Substitutions in a minibinder against a Flavobacterium transglutaminase domain-containing protein

The target is a transglutaminase domain-containing protein from Flavobacterium, possibly a single domain of it.

Target sequence: MLTKIALDLGIGDWNSLLEHVRDLPYGRNANRRDLSLVLTEAKGSCSSKHALLKAIADENYIPAKLILGVYRMSRRNTPGIGNTLENSGLDFIPEAHCYLDLGGFKFDFTAANSDFSKLKADILHEIEIEPDQVSDFKVKFHQNFVRDWIASEKIALDYDQVWKLRENCIARLSDNTTFSSDLDKV

Starting binder sequence: KLTEEQKKLIKNPIEGLEFNAKLIEKAMEKAKKEGKITKEEKKEFKKIKKEMKKLIKELEKILEEN

Predicted structure:
């Protein structure tokens, strides 16, 4: 059980767990499907951190929902992408992000400076997911959302062009890891 | 009669709900100070607080009786 791993590390209550995980460095774990690595490797992404928190909440009967949201990623709300979208023909790219719903309010525990209220106006779509859906399912959902978005908004770029731009944004954001909490590459 | 492990299964959701309620109150206070709270959000907040308080009381009663 994930709860036992947290207890063995001296994390003995929900408050301490939320703060501990929020304060962990951003990083990719050796195995995206093993949520325990967030604790044992002492790092995680928005996906792995929130999936771990949801899984431990479930083990302890603490009400929490894991949310997969799609937001308008732009330089305004995600300055770490720099000028990547300049001259691309796009003002934003739909980007997938994970966070928690605690009693009807959304909270982002990705990093100490994360604040969901700064993303709220840019949310395009939200679904509730389970912890095992933050890897393959999330990637597929995100890609399909982008495909549907291109068709419905009559975007002048094709999917491969948009996705390449998205990956350039994530690469630029990754280069700025010391100053950014938005480095979830799925 | 409950074991210590069974008591933890009841105490953990109490502690979790109490802390989640504090997070929500803090978020609501921030929204009020910034003038960003709607009438509908205020109504929903009151409903959520009432439901959480009720659930906490039910769990505490189980602990008390065991």
């Amino acid at each position: 059980m994930l709860t036992k791993i947290a207890l063995d590390l001296g994390i003995g209550d929900w408050n301490s767990l939320l703060e501990h995980v929020r304060d962990l460095p951003y990083g990719r774990n050796a195995n995206r499907r093993d949520l325990s690595l967030v604790l044992t490797e002492a790092k995680g992404s928005c996906s792995s951190k929130h999936a771990l928190l949801k899984a431990i909440a479930d083990e302890n009967y603490i009400p929490a929902k894991l949310i997969l949201g799609v937001y308008r990623m732009s330089r305004r709300n995600t300055p770490g992408i720099g000028n990547t979208l300049e001259n691309s023909g796009l003002d934003f790219i739909p980007e997938a992000h994970c966070y928690l719903d605690l009693g009807g309010f959304k909270f982002d525990f990705t990093a100490a400076n994360s604040d969901f209220s700064k993303l709220k106006a840019d949310i395009l779509h939200e679904i509730e997911i389970e912890p095992d859906q933050v890897s393959d399912f999330k990637v597929k959902f995100h890609q399909n959302f982008v495909r549907d978005w291109i068709a419905s908004e009559k975007i002048a770029l094709d999917y491969d062009q948009v996705w390449k731009l998205r990956e350039n944004c994530i690469a630029r954001l990754s280069d700025n890891t010391t100053f950014s909490s938005d480095l979830d590459k799925v | 009669k409950l074991t210590e492990e069974q008591k933890k299964l009841i105490k953990n959701p109490i502690e979790g709900l109490e802390f989640n309620a504090k997070l929500i109150e803090k978020a609501m206070e921030k929204a009020k100070k910034e003038g960003k709270i709607t009438k509908e959000e205020k109504k929903e907040f009151k409903k959520i607080k009432k439901e959480m308080k009720k659930l906490i009381k039910e769990l505490e009663k189980i602990l008390e009786e065991n």

Every structure and outcome here is computed, and none rests on a binding measurement.

We begin with L23D, in the binder's first helix. Binding-wise, this variant is predicted to be impaired. The original leucine rests against the target's F107, whereas with aspartate the binder cannot be placed on the target with any confidence. There are thus no new contacts to interpret, but a plausible cause is that a short, charged side chain gives up the nonpolar contact and is costly to bury beside an aromatic ring. The starting design remains the current lead.

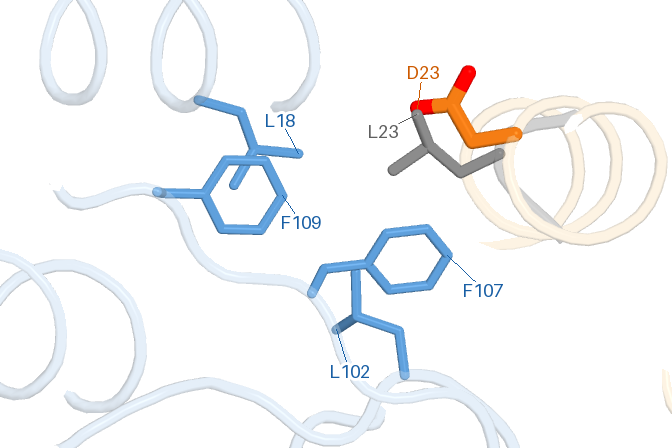
L23D near target L18, L102, F107 and F109, with the variant laid onto the earlier design's pose; in the close-ups the old side chain is gray, the new one orange and the target's residues blue. Dashes in these pictures mark polar contacts in a single prediction; some don't hold up in repeat predictions, and the text doesn't count them.

The next variant combines F19T in the first helix with K42E in the second. After these substitutions, the binder is expected to hold on to the target far more tightly than the current lead does. The phenylalanine at 19 lies against target W14, N15 and L18, and the smaller threonine keeps W14 and N15 while letting go of L18. Position 42 has no lasting contact as either lysine or glutamate. Meanwhile, the binder's E15 gains a hydrogen bond to the backbone of target W14 and settles against target D13, despite their like charges. Removing the bulky ring may let the helix sit closer, but neither substitution is tried alone, so the credit cannot be assigned. Both are carried forward.

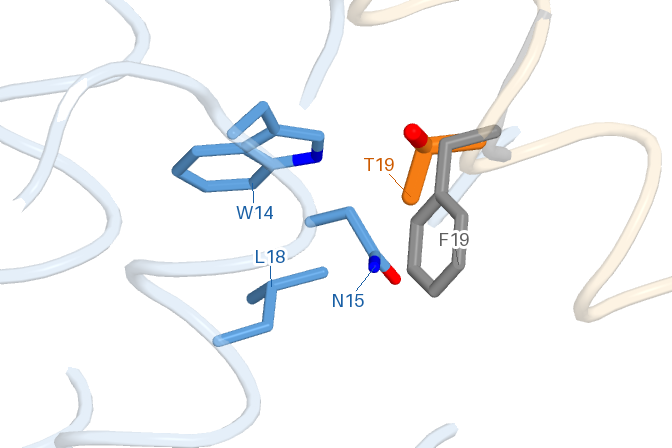
F19T with target W14, N15 and L18.

Now consider N20D, also in the first helix. This variant is predicted to bind much less tightly than the current lead. The asparagine forms hydrogen bonds to target W14 and the backbone of P63, and it touches L102. Aspartate keeps the W14 bond and the L102 contact but loses the bond to P63. A proline backbone can only accept a hydrogen bond, and asparagine has an amide NH2 to donate one, which a carboxylate lacks. The binder's E15 also loses contacts with target D13, W14 and N15, although its I24 gains one with G103. The likely lesson is that matching a side chain's shape is not enough when its donor is needed. N20 stays.

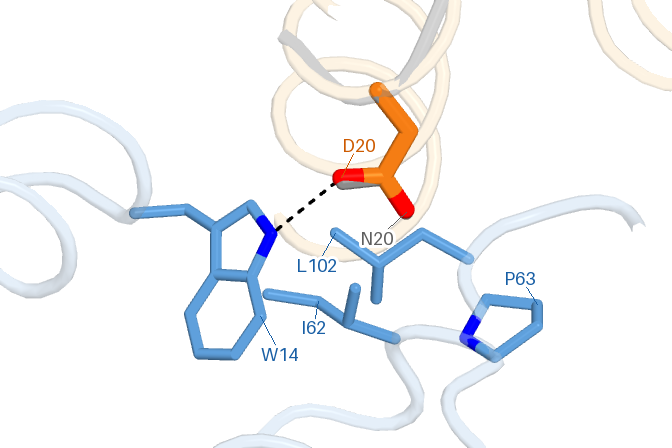
N20D with target W14, I62, P63 and L102.

The E41D variant, altered in the second helix, is predicted to show weaker binding than the current lead. Glutamate here forms a salt bridge with the target's K120, while aspartate makes no persistent contact. The charge is the same, but the side chain is one methylene shorter, which probably leaves the lysine out of reach. Glutamate is retained.

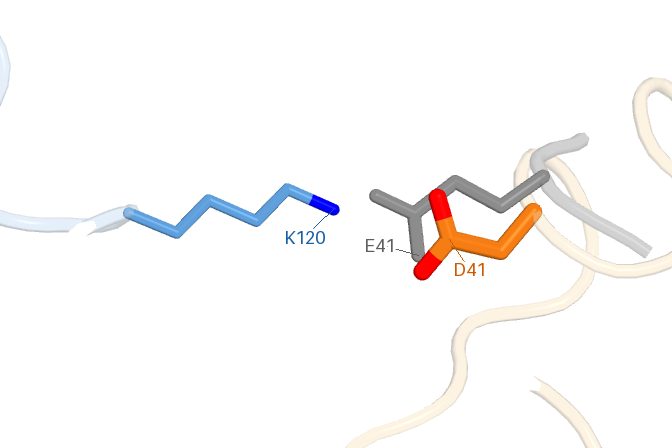
E41D with target K120.

Farther along the second helix comes M52W. In terms of modelled binding, this variant is improved. The methionine has no stable contact with the target, whereas tryptophan lies against target G103. Because glycine has no side chain, it leaves its backbone open to a broad, flat ring, and the indole seems large enough to take advantage of that. M52W joins the current lead.

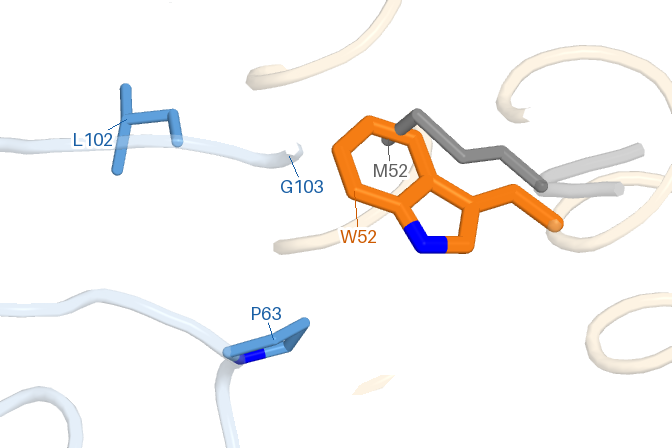
M52W with target P63, L102 and G103.

After E44L, in the same helix, the binder is predicted to grip the target more tightly than the current lead does. The glutamate touches target F105, and leucine keeps that contact while extending it to G104. An aromatic ring beside a glycine offers little to a negative charge, so a branched hydrocarbon is probably the better cover for this surface. This substitution is also kept.

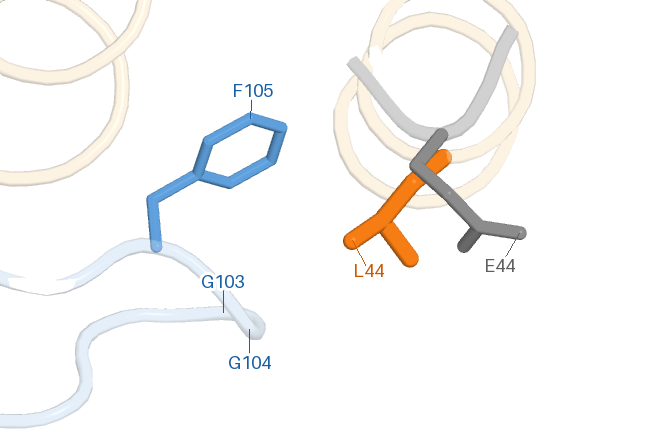
E44L with target G103, G104 and F105.

The neighboring substitution, F45Y, gives a variant computed to bind about as tightly as the current lead. Phenylalanine sits against target F105, but tyrosine only grazes it, and the added hydroxyl finds no hydrogen-bond partner on the target. Since the looser contact has no clear cost, this particular ring pairing may contribute only modestly. The lead keeps F45.

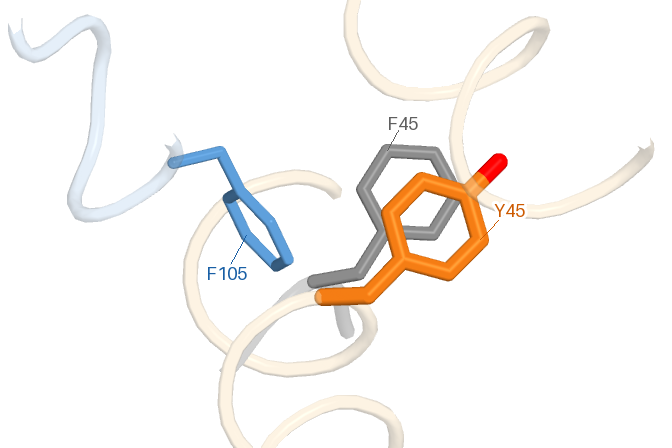
F45Y with target F105.

Back in the first helix, the K22R variant is expected to show binding on par with the current lead. Neither lysine nor arginine engages the target consistently from this position. Exchanging one long, positive side chain for another away from the contact surface gives the target little to respond to, and the substitution is not adopted.

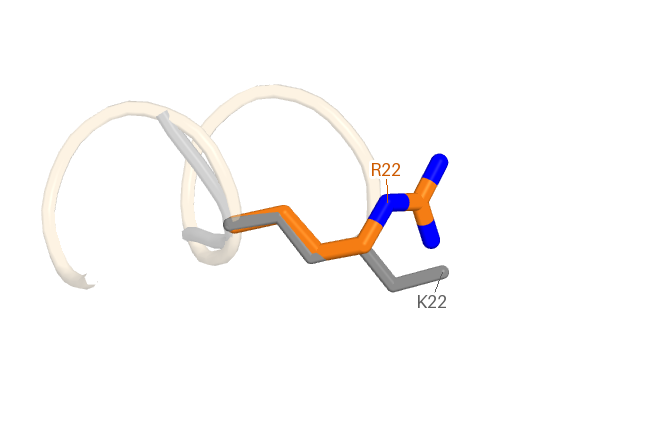
K22R, with no target residue close enough to be drawn.

With P13T, near the beginning of the first helix, predicted binding is improved. The proline leans on target Y61. Threonine preserves that contact and adds a hydrogen bond to the backbone of target N60, while the binder's L9 comes to rest against N60 and Y61. Unlike proline, threonine has hydrogen-bond donors, and it also leaves the backbone more freedom. The gain may therefore reflect both the new bond and a better seating of this end of the helix. P13T is carried forward.

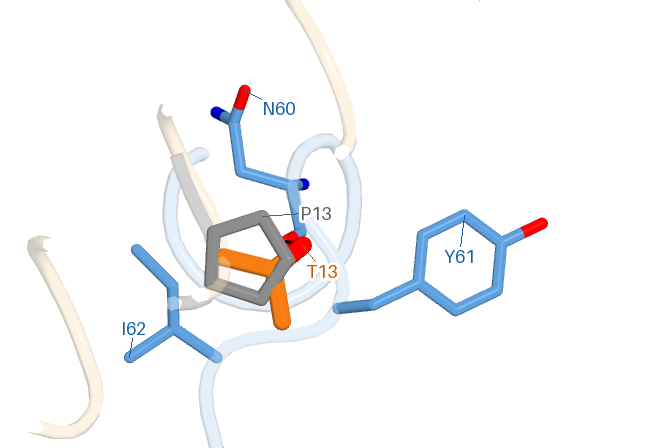
P13T with target N60, Y61 and I62.

We return to position 23 with L23M. After this substitution, the binder is expected to hold the target about as firmly as the current lead does. Leucine contacts target F107, and the longer, more flexible methionine reaches L18, L102 and F109 as well. The contacts alone do not explain why this wider reach brings no benefit. Taken with L23D, the result suggests that the position needs a nonpolar side chain but allows some latitude in shape. Leucine stays.

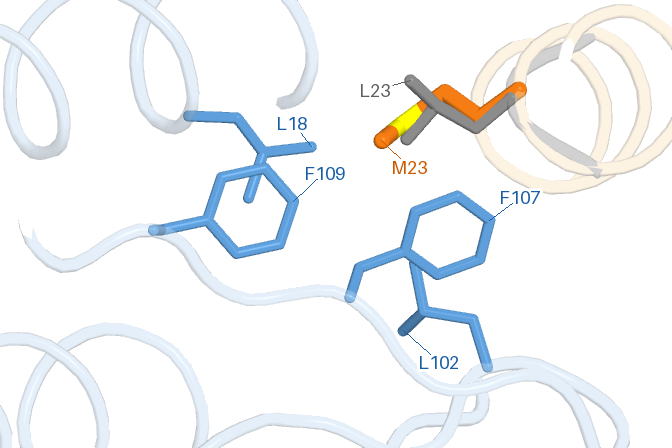
L23M with target L18, L102, F107 and F109.

Another variant pairs E15S with N20I, both in the first helix, and it is predicted to bind less tightly than the current lead. The glutamate lies against target D13 and W14 and forms hydrogen bonds to the backbone of W14 and N15, whereas serine merely brushes D13 and W14. Isoleucine at 20 touches target W14, P63 and L102 but cannot make the asparagine's hydrogen bonds. The binder's F45 also loses contact with target F105. Serine does remove the like-charge pairing with D13, yet the lost hydrogen bonds plausibly outweigh any relief. We cannot divide the cost between the two substitutions, and neither is kept.

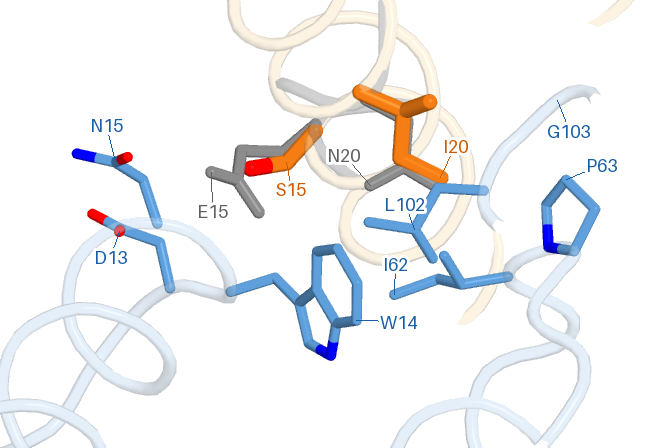
N20I and E15S with target D13, W14, N15, I62, P63, L102 and G103.

The L9F variant is predicted to show far weaker binding than the current lead. Leucine fits against target N60 and Y61. With phenylalanine, the binder adopts a different pose, in which the ring touches target T3, G12, D13, W14, L17, I56 and N60. These contacts belong to another arrangement and should not be read as additions to the existing interface. One inference is that the rigid ring does not fit where the leucine does. The lead is unchanged.

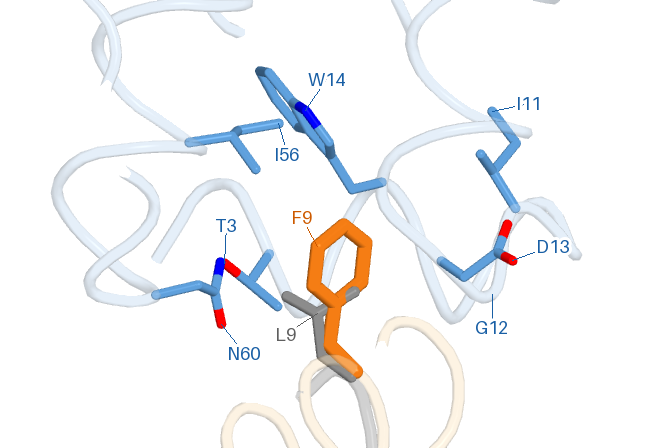
L9F with target T3, I11, G12, D13, W14, I56 and N60, with the old binder laid onto the new pose.

Next, L9H is combined with G16I in the same helix. Binding-wise, the variant is predicted to be severely impaired. In the current lead, L9 meets target N60 and Y61, and G16 lightly touches target W14 and I62. The variant yields no reliable placement at all. Histidine again puts a ring at position 9, and isoleucine adds bulk where even glycine is already within reach of the target. Either could disrupt the fit, and this variant cannot tell us which does. Both are discarded.

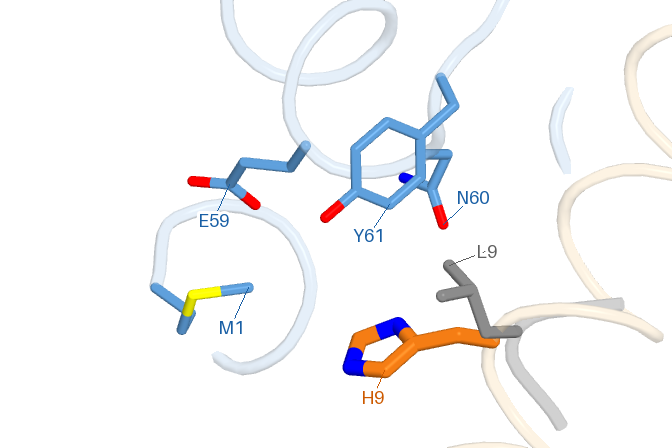
L9H with target M1, E59, N60 and Y61.

After A27Y, later in the first helix, the binder is modelled as holding the target about as tightly as the current lead does. Alanine touches target F107. Tyrosine keeps that contact, reaches F105 and forms a hydrogen bond to K120, but the binder's F45 loses its own contact with F105. The new ring may simply be trading one interaction for another, so alanine remains.

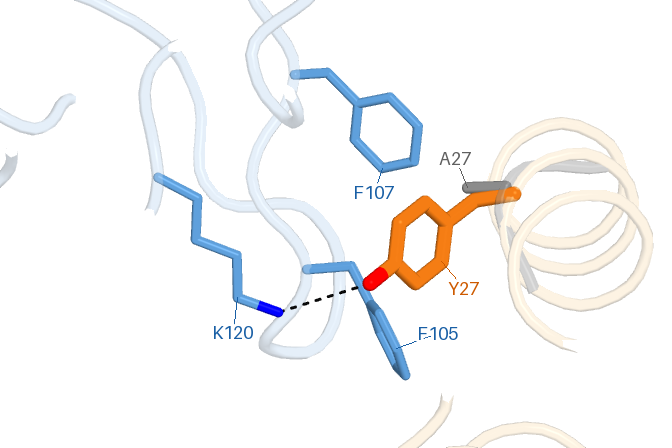
A27Y with target F105, F107 and K120.

The L17F variant, again in the first helix, is predicted to bind about as well as the current lead. Leucine and phenylalanine both rest on target P63, and the larger ring picks up no further partner. Either nonpolar side chain appears sufficient to cover the proline, and L17 is retained.

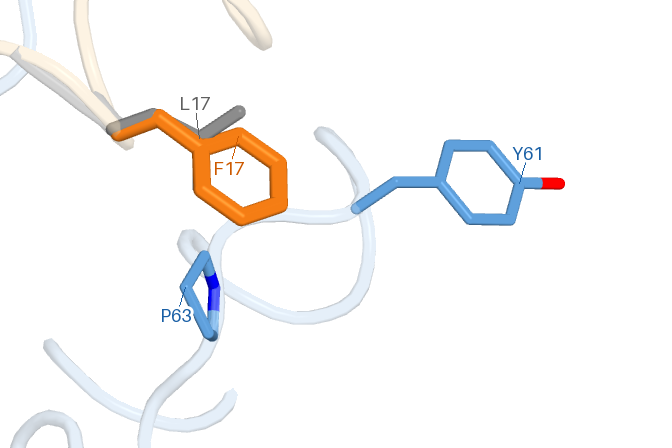
L17F with target Y61 and P63.

The best design overall carries P13T, F19T, K42E, E44L and M52W. It is predicted to bind far better than the starting design, and its interface is modelled with confidence.

Final binder sequence: KLTEEQKKLIKNTIEGLETNAKLIEKAMEKAKKEGKITKEEEKLFKKIKKEWKKLIKELEKILEEN

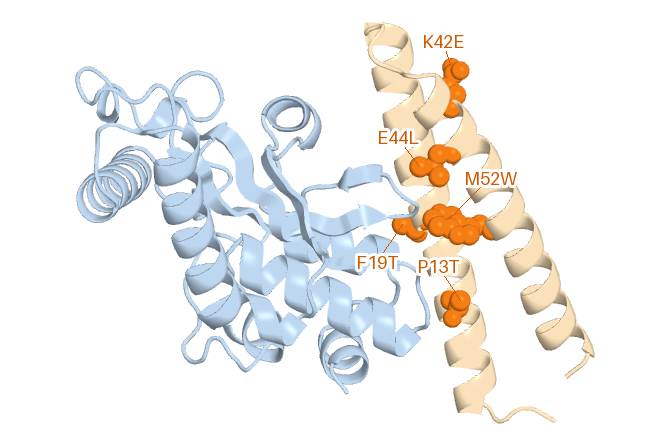
The whole final complex, with the target in pale blue, the binder in pale orange and the side chains that differ from the start as orange spheres.

What does this target want from a binder? The predictions favor nonpolar cover over its strand residues F105 and F107 and the adjoining loop. The binder's L23, I24 and A27 meet F107, and its I24, M28, L44 and F45 meet F105. Leucine at 44 and tryptophan at 52 improve predicted binding where the target exposes G104 and G103, and the binder's I48 also covers G103. The binder's L17 and W52 rest on target P63.

Around this patch, the predictions favor precisely placed polar groups. Binder position 20 does best with asparagine, which bonds to target W14 and the P63 backbone. Threonine at 13 bonds to the backbone of target N60, a residue that the binder's N12 also engages, with leucine at 9 alongside. Position 41 needs the reach of glutamate to pair with target K120, and the binder's K30 pairs with target D115. The predictions also favor keeping glutamate at 15, glycine at 16, threonine at 19 and glutamate at 42, though their support comes only from paired substitutions.

The predictions argue against aspartate at binder positions 20, 23 and 41, against phenylalanine at 9, and against the pairs E15S with N20I and L9H with G16I. They show no advantage in the longer or larger side chains tried at 17, 22, 23, 27 and 45. On this target, they favor added contacts that preserve the existing pose, hydrogen bonds and salt bridges.